# Side-chain replacements in a minibinder against a Sel1 repeat protein

The target is a Sel1 repeat protein from Eggerthia catenaformis.

Target sequence: MGKISADVKKMLKQFDHNEKEVMLTLGYAYWNGEGINKSKTKAIEVWTKGSELGDGECSYHLGELYEKGLIVDMSANKARTFYQASASQGYLEGIYKTGYCFEYGFGVYKDLEKAADYYKKAARMGSQKAKDALLRLDISIS

Starting binder: MTPKEELEKLLAEFKEVVESDLSFEEKQKWIKKKVKEYLKNEDKYNDVDDSAFDAIKDLNRELYHEQMAKEAAQ

The predicted pose of the binder on its target:
Amino acid sequence: MGKISADVKKMLKQFDHNEKEVMLTLGYAYWNGEGINKSKTKAIEVWTKGSELGDGECSYHLGELYEKGLIVDMSANKARTFYQASASQGYLEGIYKTGYCFEYGFGVYKDLEKAADYYKKAARMGSQKAKDALLRLDISIS
Amino acid sequence: MTPKEELEKLLAEFKEVVESDLSFEEKQKWIKKKVKEYLKNEDKYNDVDDSAFDAIKDLNRELYHEQMAKEAAQ
């Protein structure tokens, strides 16, 4: 028996109409079982649609899933690709994680110049993690 | 056993497998089987927070990263 709240029913209709703004929240509803039965598989489908529509936080979550590899097969290249999409979509943590990928060569060849560029951008947007990374690398924020 | 306790037991089993002498491939095979079982019964855990599941995700990432480092050293 379907236990779908009125709020989630509305979001499912919005999802069917490709409304980007609902994708993050609907994905969380599936992920946590809030107003709908829990389904991490459907959460991933919704967040994939959100990422395709330009939602940077959806892209960030997909990057994390491929980095950790539990629900999907681990792929450093796919994780890095989604983190870069997240960054291009303006999501602060995605910008930081893209810098991290270039600093450590995660899913991409190590490139400290690109890492610094991403960290500087994230730091200017307020990321303390990026500021700490620049300090560790002895690179001034400007 | 409650759904919360079952998930905590799964976390404990993950820790044992990750720390075992099994090959990386054998560990990944076991992990994939357990994840498939969890997903089949996922609605059972509707009222269980994700802390144990998140810990399992971190263990899996750590396992993979250790294997990548091992291969890079060869």

All structures and binding effects described here were computed, and none was measured.

## Round 1: Y38R

Y38, in the binder's second helix, formed a hydrogen bond with target K40. With arginine in its place, predicted binding was reduced, and the complex could not be modelled reliably. Arginine can donate hydrogen bonds, but it probably made a poor neighbor for a lysine that was already positively charged. The starting design remained the reference, the design on which each new variant was built and against which it was compared.

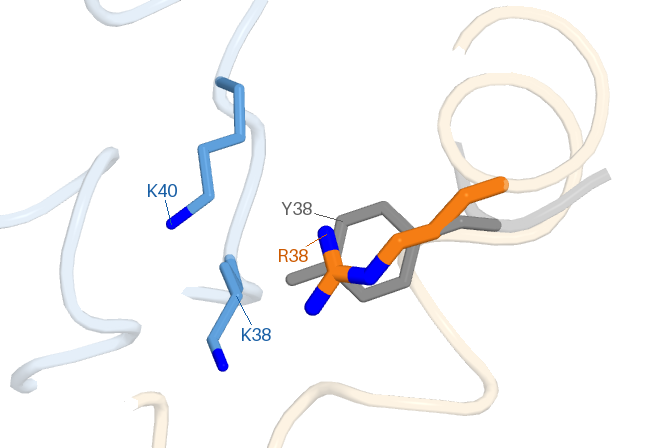
Y38R beside target K38 and K40, with the old side chain in gray, the new one in orange and target residues in blue. Here and below, any dashes link polar atoms that lie close in one sampled model; the text goes by what most predictions agree on, which may be fewer bonds.

## Round 2: F53A

This replacement cut binder F53 down to a methyl group. From the third helix, its ring had packed against target K40, L70 and I71. Predicted affinity decreased, and no convincing binding arrangement emerged. Alanine likely left a gap where the ring had covered two hydrophobic side chains and the hydrocarbon stem of a lysine. The variant was dropped.

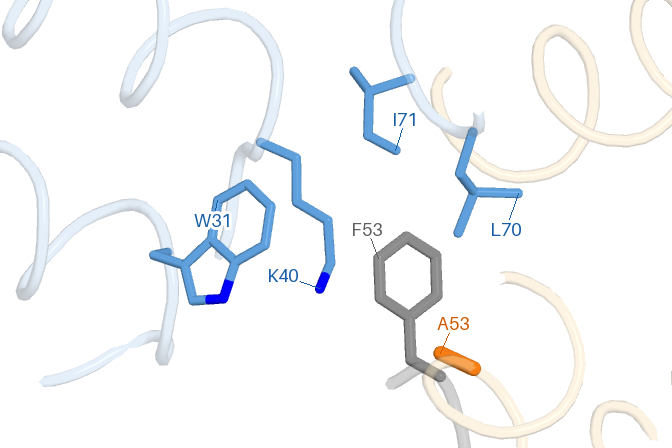
F53A with target W31, K40, L70 and I71.

## Round 3: E42M

Binder E42, in the second helix, lay along target K38, S39 and K40, forming both a salt bridge with K40 and a hydrogen bond to its backbone. Methionine gave a predicted loss and was not kept. The binder's placement became uncertain. Methionine has a similar reach to glutamate, but without a carboxylate it presumably could not replace either polar interaction.

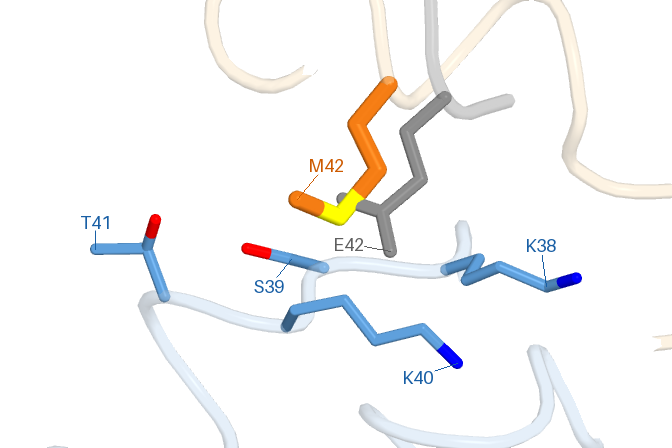
E42M next to target K38, S39, K40 and T41.

## Round 4: F14M and L39F

Two hydrophobic binder residues changed together: F14 in the first helix, which rested on target L70, and L39 in the second, which rested on target I71. Predicted binding was reduced, so the starting design stayed the reference. There was no dependable model of the new contacts. Losing one ring may have loosened the packing, or adding the other may have crowded it, but the two effects could not be separated.

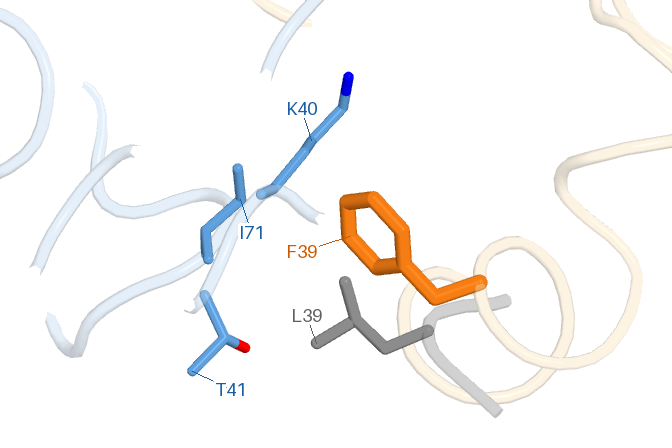
L39F near target K40, T41 and I71.

## Round 5: D50N

D50 sat in the loop between the binder's second and third helices, making salt bridges with target K38 and K40. Replacing it with asparagine produced a large predicted gain, and this variant became the reference.

N50 hydrogen-bonded to both lysines, to target N32 and to the backbone of target W31. Elsewhere, binder N46 packed against target N37, binder R61 gained a hydrogen bond to target Y100, and binder Y64 settled against target G69.

The likely reason is that an amide both donates and accepts hydrogen bonds, whereas a charged aspartate only accepts them. Asparagine could therefore satisfy a more varied set of partners with almost the same shape, and it would cost less to pull out of water. Nearby lysines do not automatically call for an acid.

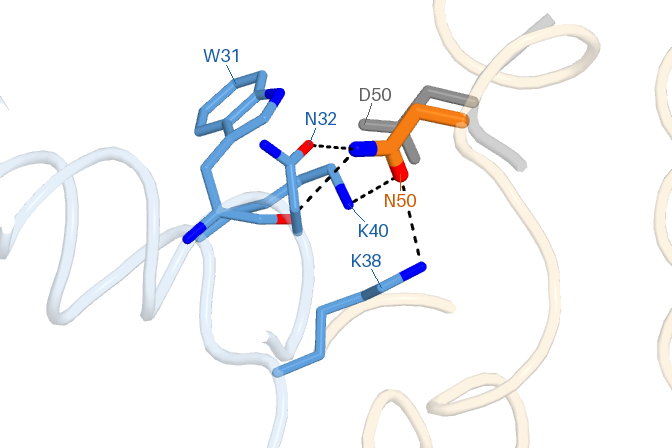
D50N among target W31, N32, K38 and K40.

## Round 6: N60W

In the binder's third helix, N60 hydrogen-bonded to the backbone of target K68 and G69 and packed against L70. Tryptophan here sharply decreased predicted affinity and was discarded.

W60 kept the K68 bond and the L70 contact, but lost the bond to G69, and the binder shifted. Binder I31, K36 and L39 picked up contacts with target L70, D73 and K40, respectively. Meanwhile, binder F14 left target L70, and binder Y38 lost its hold on target K40. The bulky indole probably could not fit where the small amide had, and the new contacts apparently did not make up for the displacement.

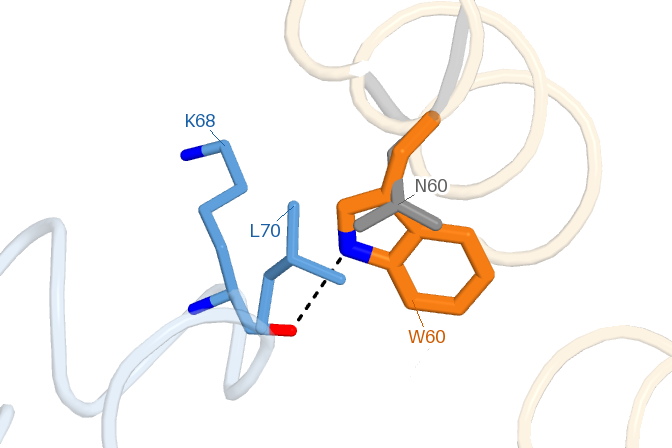
N60W with target K68 and L70, shown with the old binder laid onto the new pose.

## Round 7: F53L

In the reference, binder F53 touched target W31 as well as K40, L70 and I71. This time it became leucine. Predicted binding was greatly reduced, with no well-defined complex, and F53 stayed. Taken together with the alanine result, this suggested that hydrophobic character alone was insufficient and that the site needed the size and flat face of the ring.

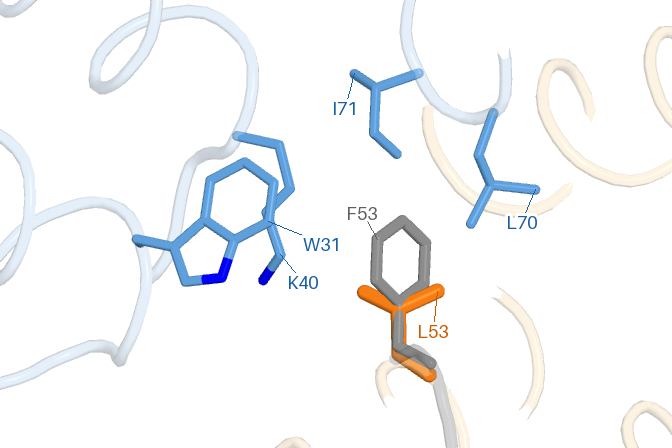
F53L surrounded by target W31, K40, L70 and I71.

## Round 8: D49E

Binder D49, the loop residue just before N50, only grazed target K38. Lengthening it to glutamate caused a large predicted loss and left the binding arrangement unresolved, so the reference was retained. Such a faint contact does not explain the result. One possibility is that the shorter aspartate helped shape the loop that presented N50 to the target.

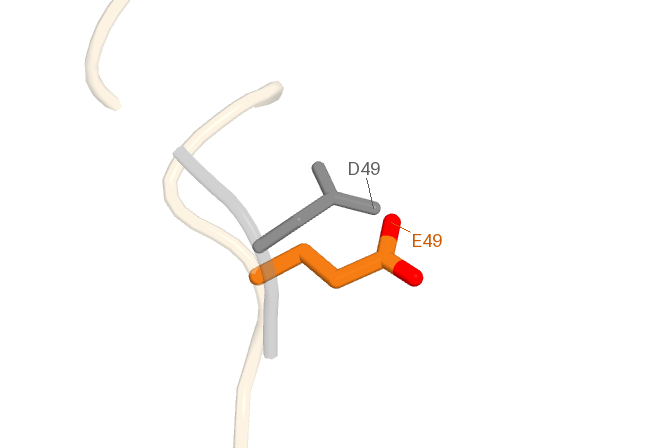
D49E, with no target residue close enough to be drawn.

## Round 9: Y45Q and Y64M

Binder Y45, at the end of the second helix, used its backbone to hydrogen-bond to target K38. Binder Y64, in the third helix, packed against target G69 and M74. With glutamine and methionine in their respective places, predicted affinity decreased steeply, and the pair was rejected.

No trustworthy model of the complex was obtained. Glutamine could in principle make the same backbone bond, but the Y45 ring may have supported the local fold. Methionine may also have covered the target less well than Y64. Either replacement, or both, could have been responsible.

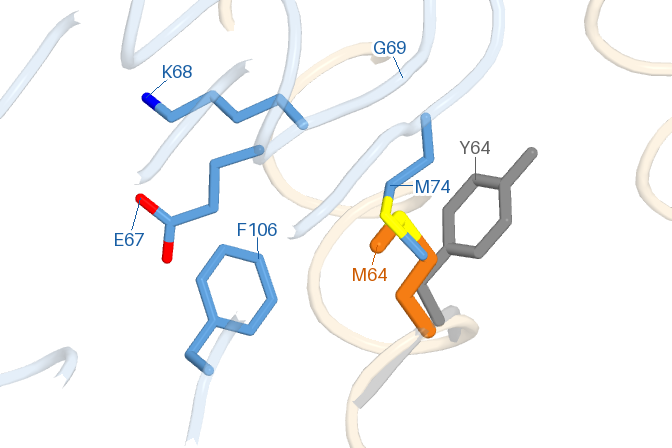
Y64M near target E67, K68, G69, M74 and F106, with the variant laid onto the earlier design's pose.

## Round 10: E42I

Binder E42 still ran along target K38 through K40, holding K40 by both side chain and backbone. Isoleucine at this position greatly reduced predicted binding and was not adopted. The binder again had no reliable placement. A branched hydrophobic residue had now joined a flexible one in lowering the prediction, which pointed to the missing carboxylate as the shared cause.

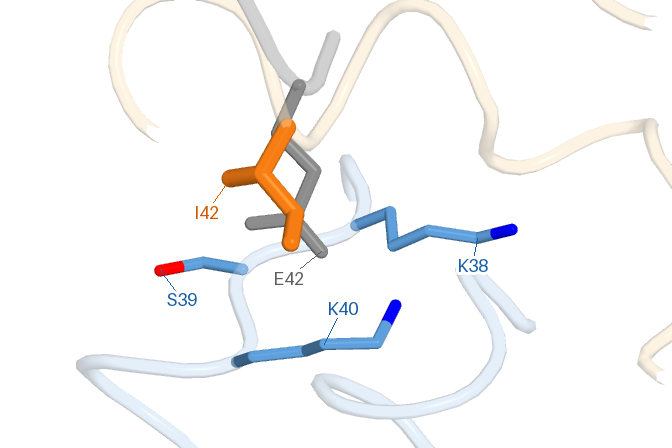
E42I beside target K38, S39 and K40, with the variant laid onto the earlier design's pose.

## Round 11: E62D and H65F

Both replacements were in the binder's third helix, where E62 had no persistent contact with the target and H65 packed against target F106. Predicted binding was improved, and both were carried into the new reference.

D62 likewise made no lasting contact, while F65 kept the packing against F106. A nonpolar phenyl ring plausibly suited that aromatic partner better than the more polar histidine did. Neither replacement was tested alone, however, so the gain belonged to the pair.

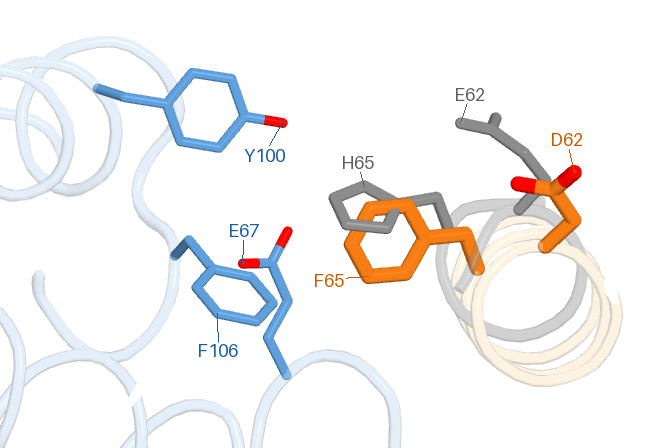
H65F and E62D, with target E67, Y100 and F106.

## Round 12: K32Y

Binder K32, in the second helix, formed a salt bridge with target D73. Exchanging it for tyrosine led to a large predicted loss, and the lysine was kept. The variant could not be positioned on the target with confidence. Tyrosine can hydrogen-bond to aspartate, but it probably could not substitute for a positive charge on a long, flexible arm.

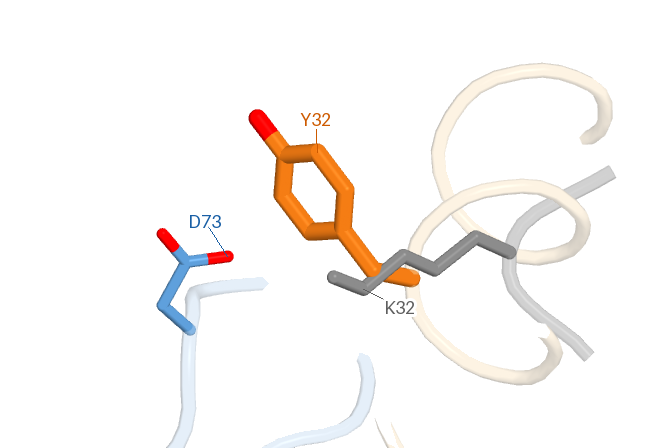
K32Y opposite target D73.

## Round 13: I56M

I56, in the binder's third helix, packed against target L70. Predicted affinity increased with methionine, making this variant the reference.

M56 only brushed L70, so the contacts did not account for the gain. Methionine is unbranched and generally suits a helix better than isoleucine. It may have helped the helix, or let neighboring residues settle more comfortably around target L70.

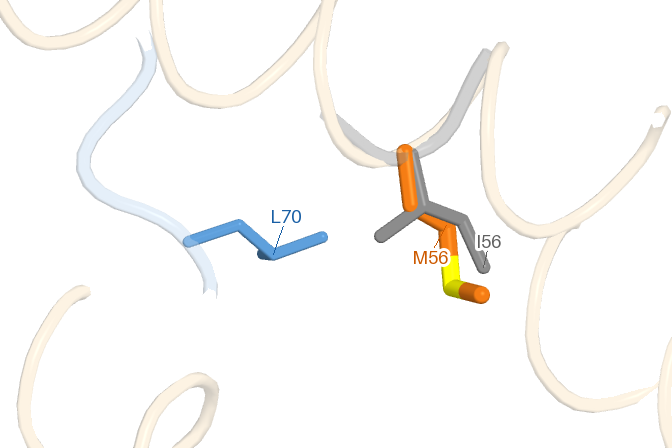
I56M next to target L70.

## Round 14: F53V and M56E

Binder F53, packed against target W31, K40, L70 and I71, became valine. Binder M56, lightly touching target L70, became glutamate. Predicted binding was strongly reduced, and neither replacement was carried forward.

The binding arrangement was too uncertain to read contacts from. Valine fitted the pattern of smaller side chains at position 53, and a charge beside the hydrophobic patch may have added a penalty. This round could not show what glutamate would do alone.

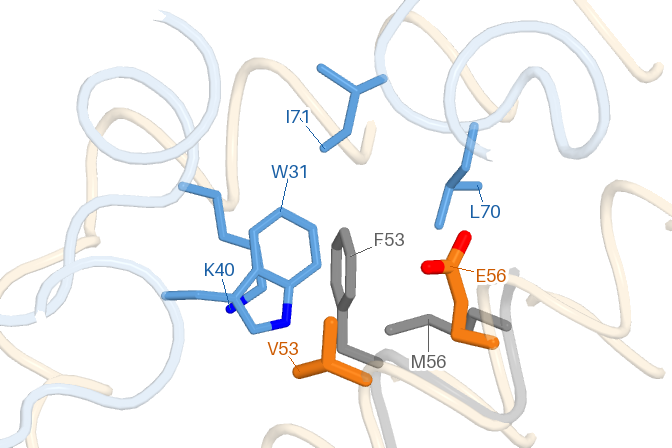
F53V and M56E with target W31, K40, L70 and I71, shown with the variant laid onto the earlier design's pose.

## Round 15: E42P

Proline replaced binder E42, which had packed along target K38 through K40 and made the salt bridge and backbone hydrogen bond with K40. The result was a large predicted loss, leaving the reference as it was.

P42 made no stable contact with the target, and the following loop changed its contacts too. Binder N46 lost its interactions with target N37 and K38, and the backbone bond to K38 from binder V48 gave way to one from D47. Farther off, binder R61 came near the like-charged target K68. As with methionine and isoleucine, losing the carboxylate was the likely common problem, and proline may also have distorted the helix.

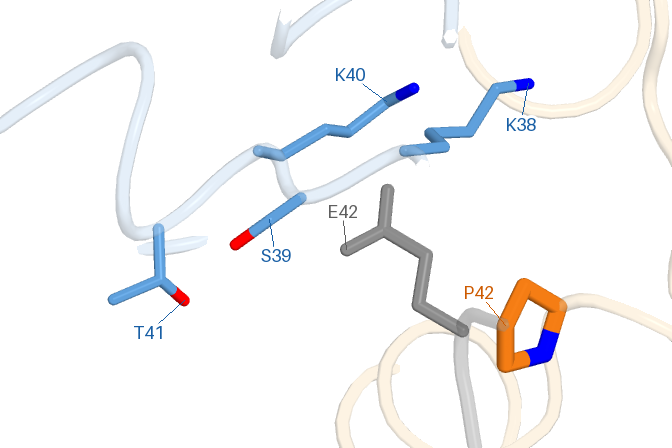
E42P alongside target K38, S39, K40 and T41.

## Round 16: D58A

Binder D58, in the third helix, made a salt bridge with target K68. With alanine there, predicted binding was essentially unchanged, and the reference kept its aspartate. A58 had no sustained target contact, so the bridge apparently contributed little. Water-exposed ion pairs often add little, and alanine's preference for helices may have offset a small loss.

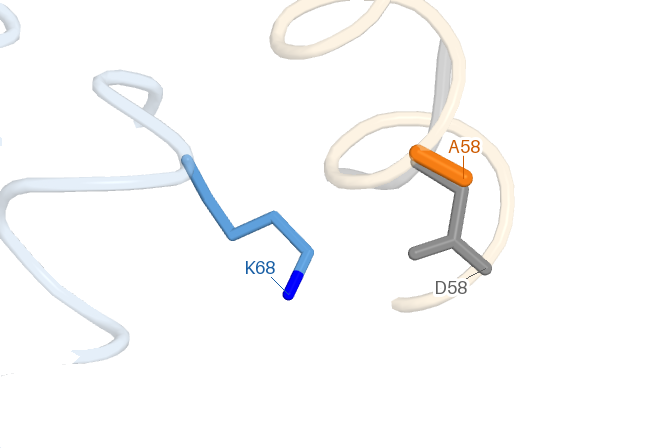
D58A near target K68.

## The final design and what the target favors

The best design was the reference from round 13, carrying D50N, I56M, E62D and H65F. Its interface was modelled with confidence, and its predicted binding was greatly improved over the start.

Final binder: MTPKEELEKLLAEFKEVVESDLSFEEKQKWIKKKVKEYLKNEDKYNDVDNSAFDAMKDLNRDLYFEQMAKEAAQ

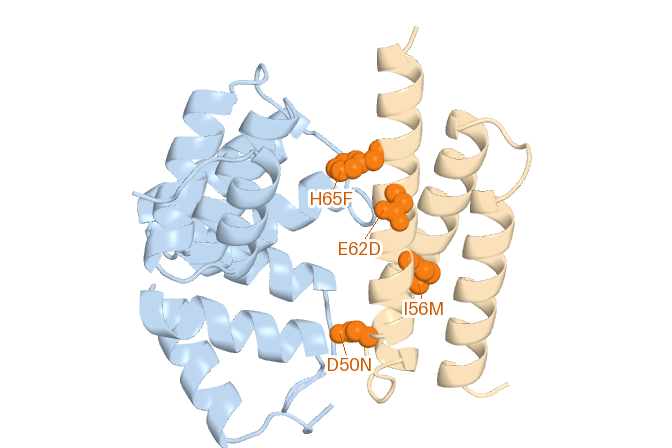
The whole final complex, with the target in pale blue, the binder in pale orange and the side chains that differ from the start as orange spheres.

Around target K38 and K40, the predictions favor precisely matched polar groups. That means glutamate at binder position 42, tyrosine rather than arginine at 38, and asparagine at 50, where the amide also reached target W31 and N32. They also favor keeping aspartate at 49, in the binder loop that hydrogen-bonded to target K38.

On the patch formed by target W31, L70, I71 and the stem of K40, they favor phenylalanine at binder position 53, with methionine nearby at 56. The backbone of target K68 and G69 suited a compact amide at binder position 60, and target D73 suited lysine at 32. Binder Y64, F65 and M68 covered target M74 and F106 in the final model, although none of the three was varied alone.

The predictions argue against shrinking binder F53, removing the carboxylate of E42, putting a bulky ring at 60 or giving up the charge of K32. Salt bridges need judging individually: the one from binder D58 appeared dispensable, and those from D50 were worth trading for the hydrogen bonds of a neutral amide.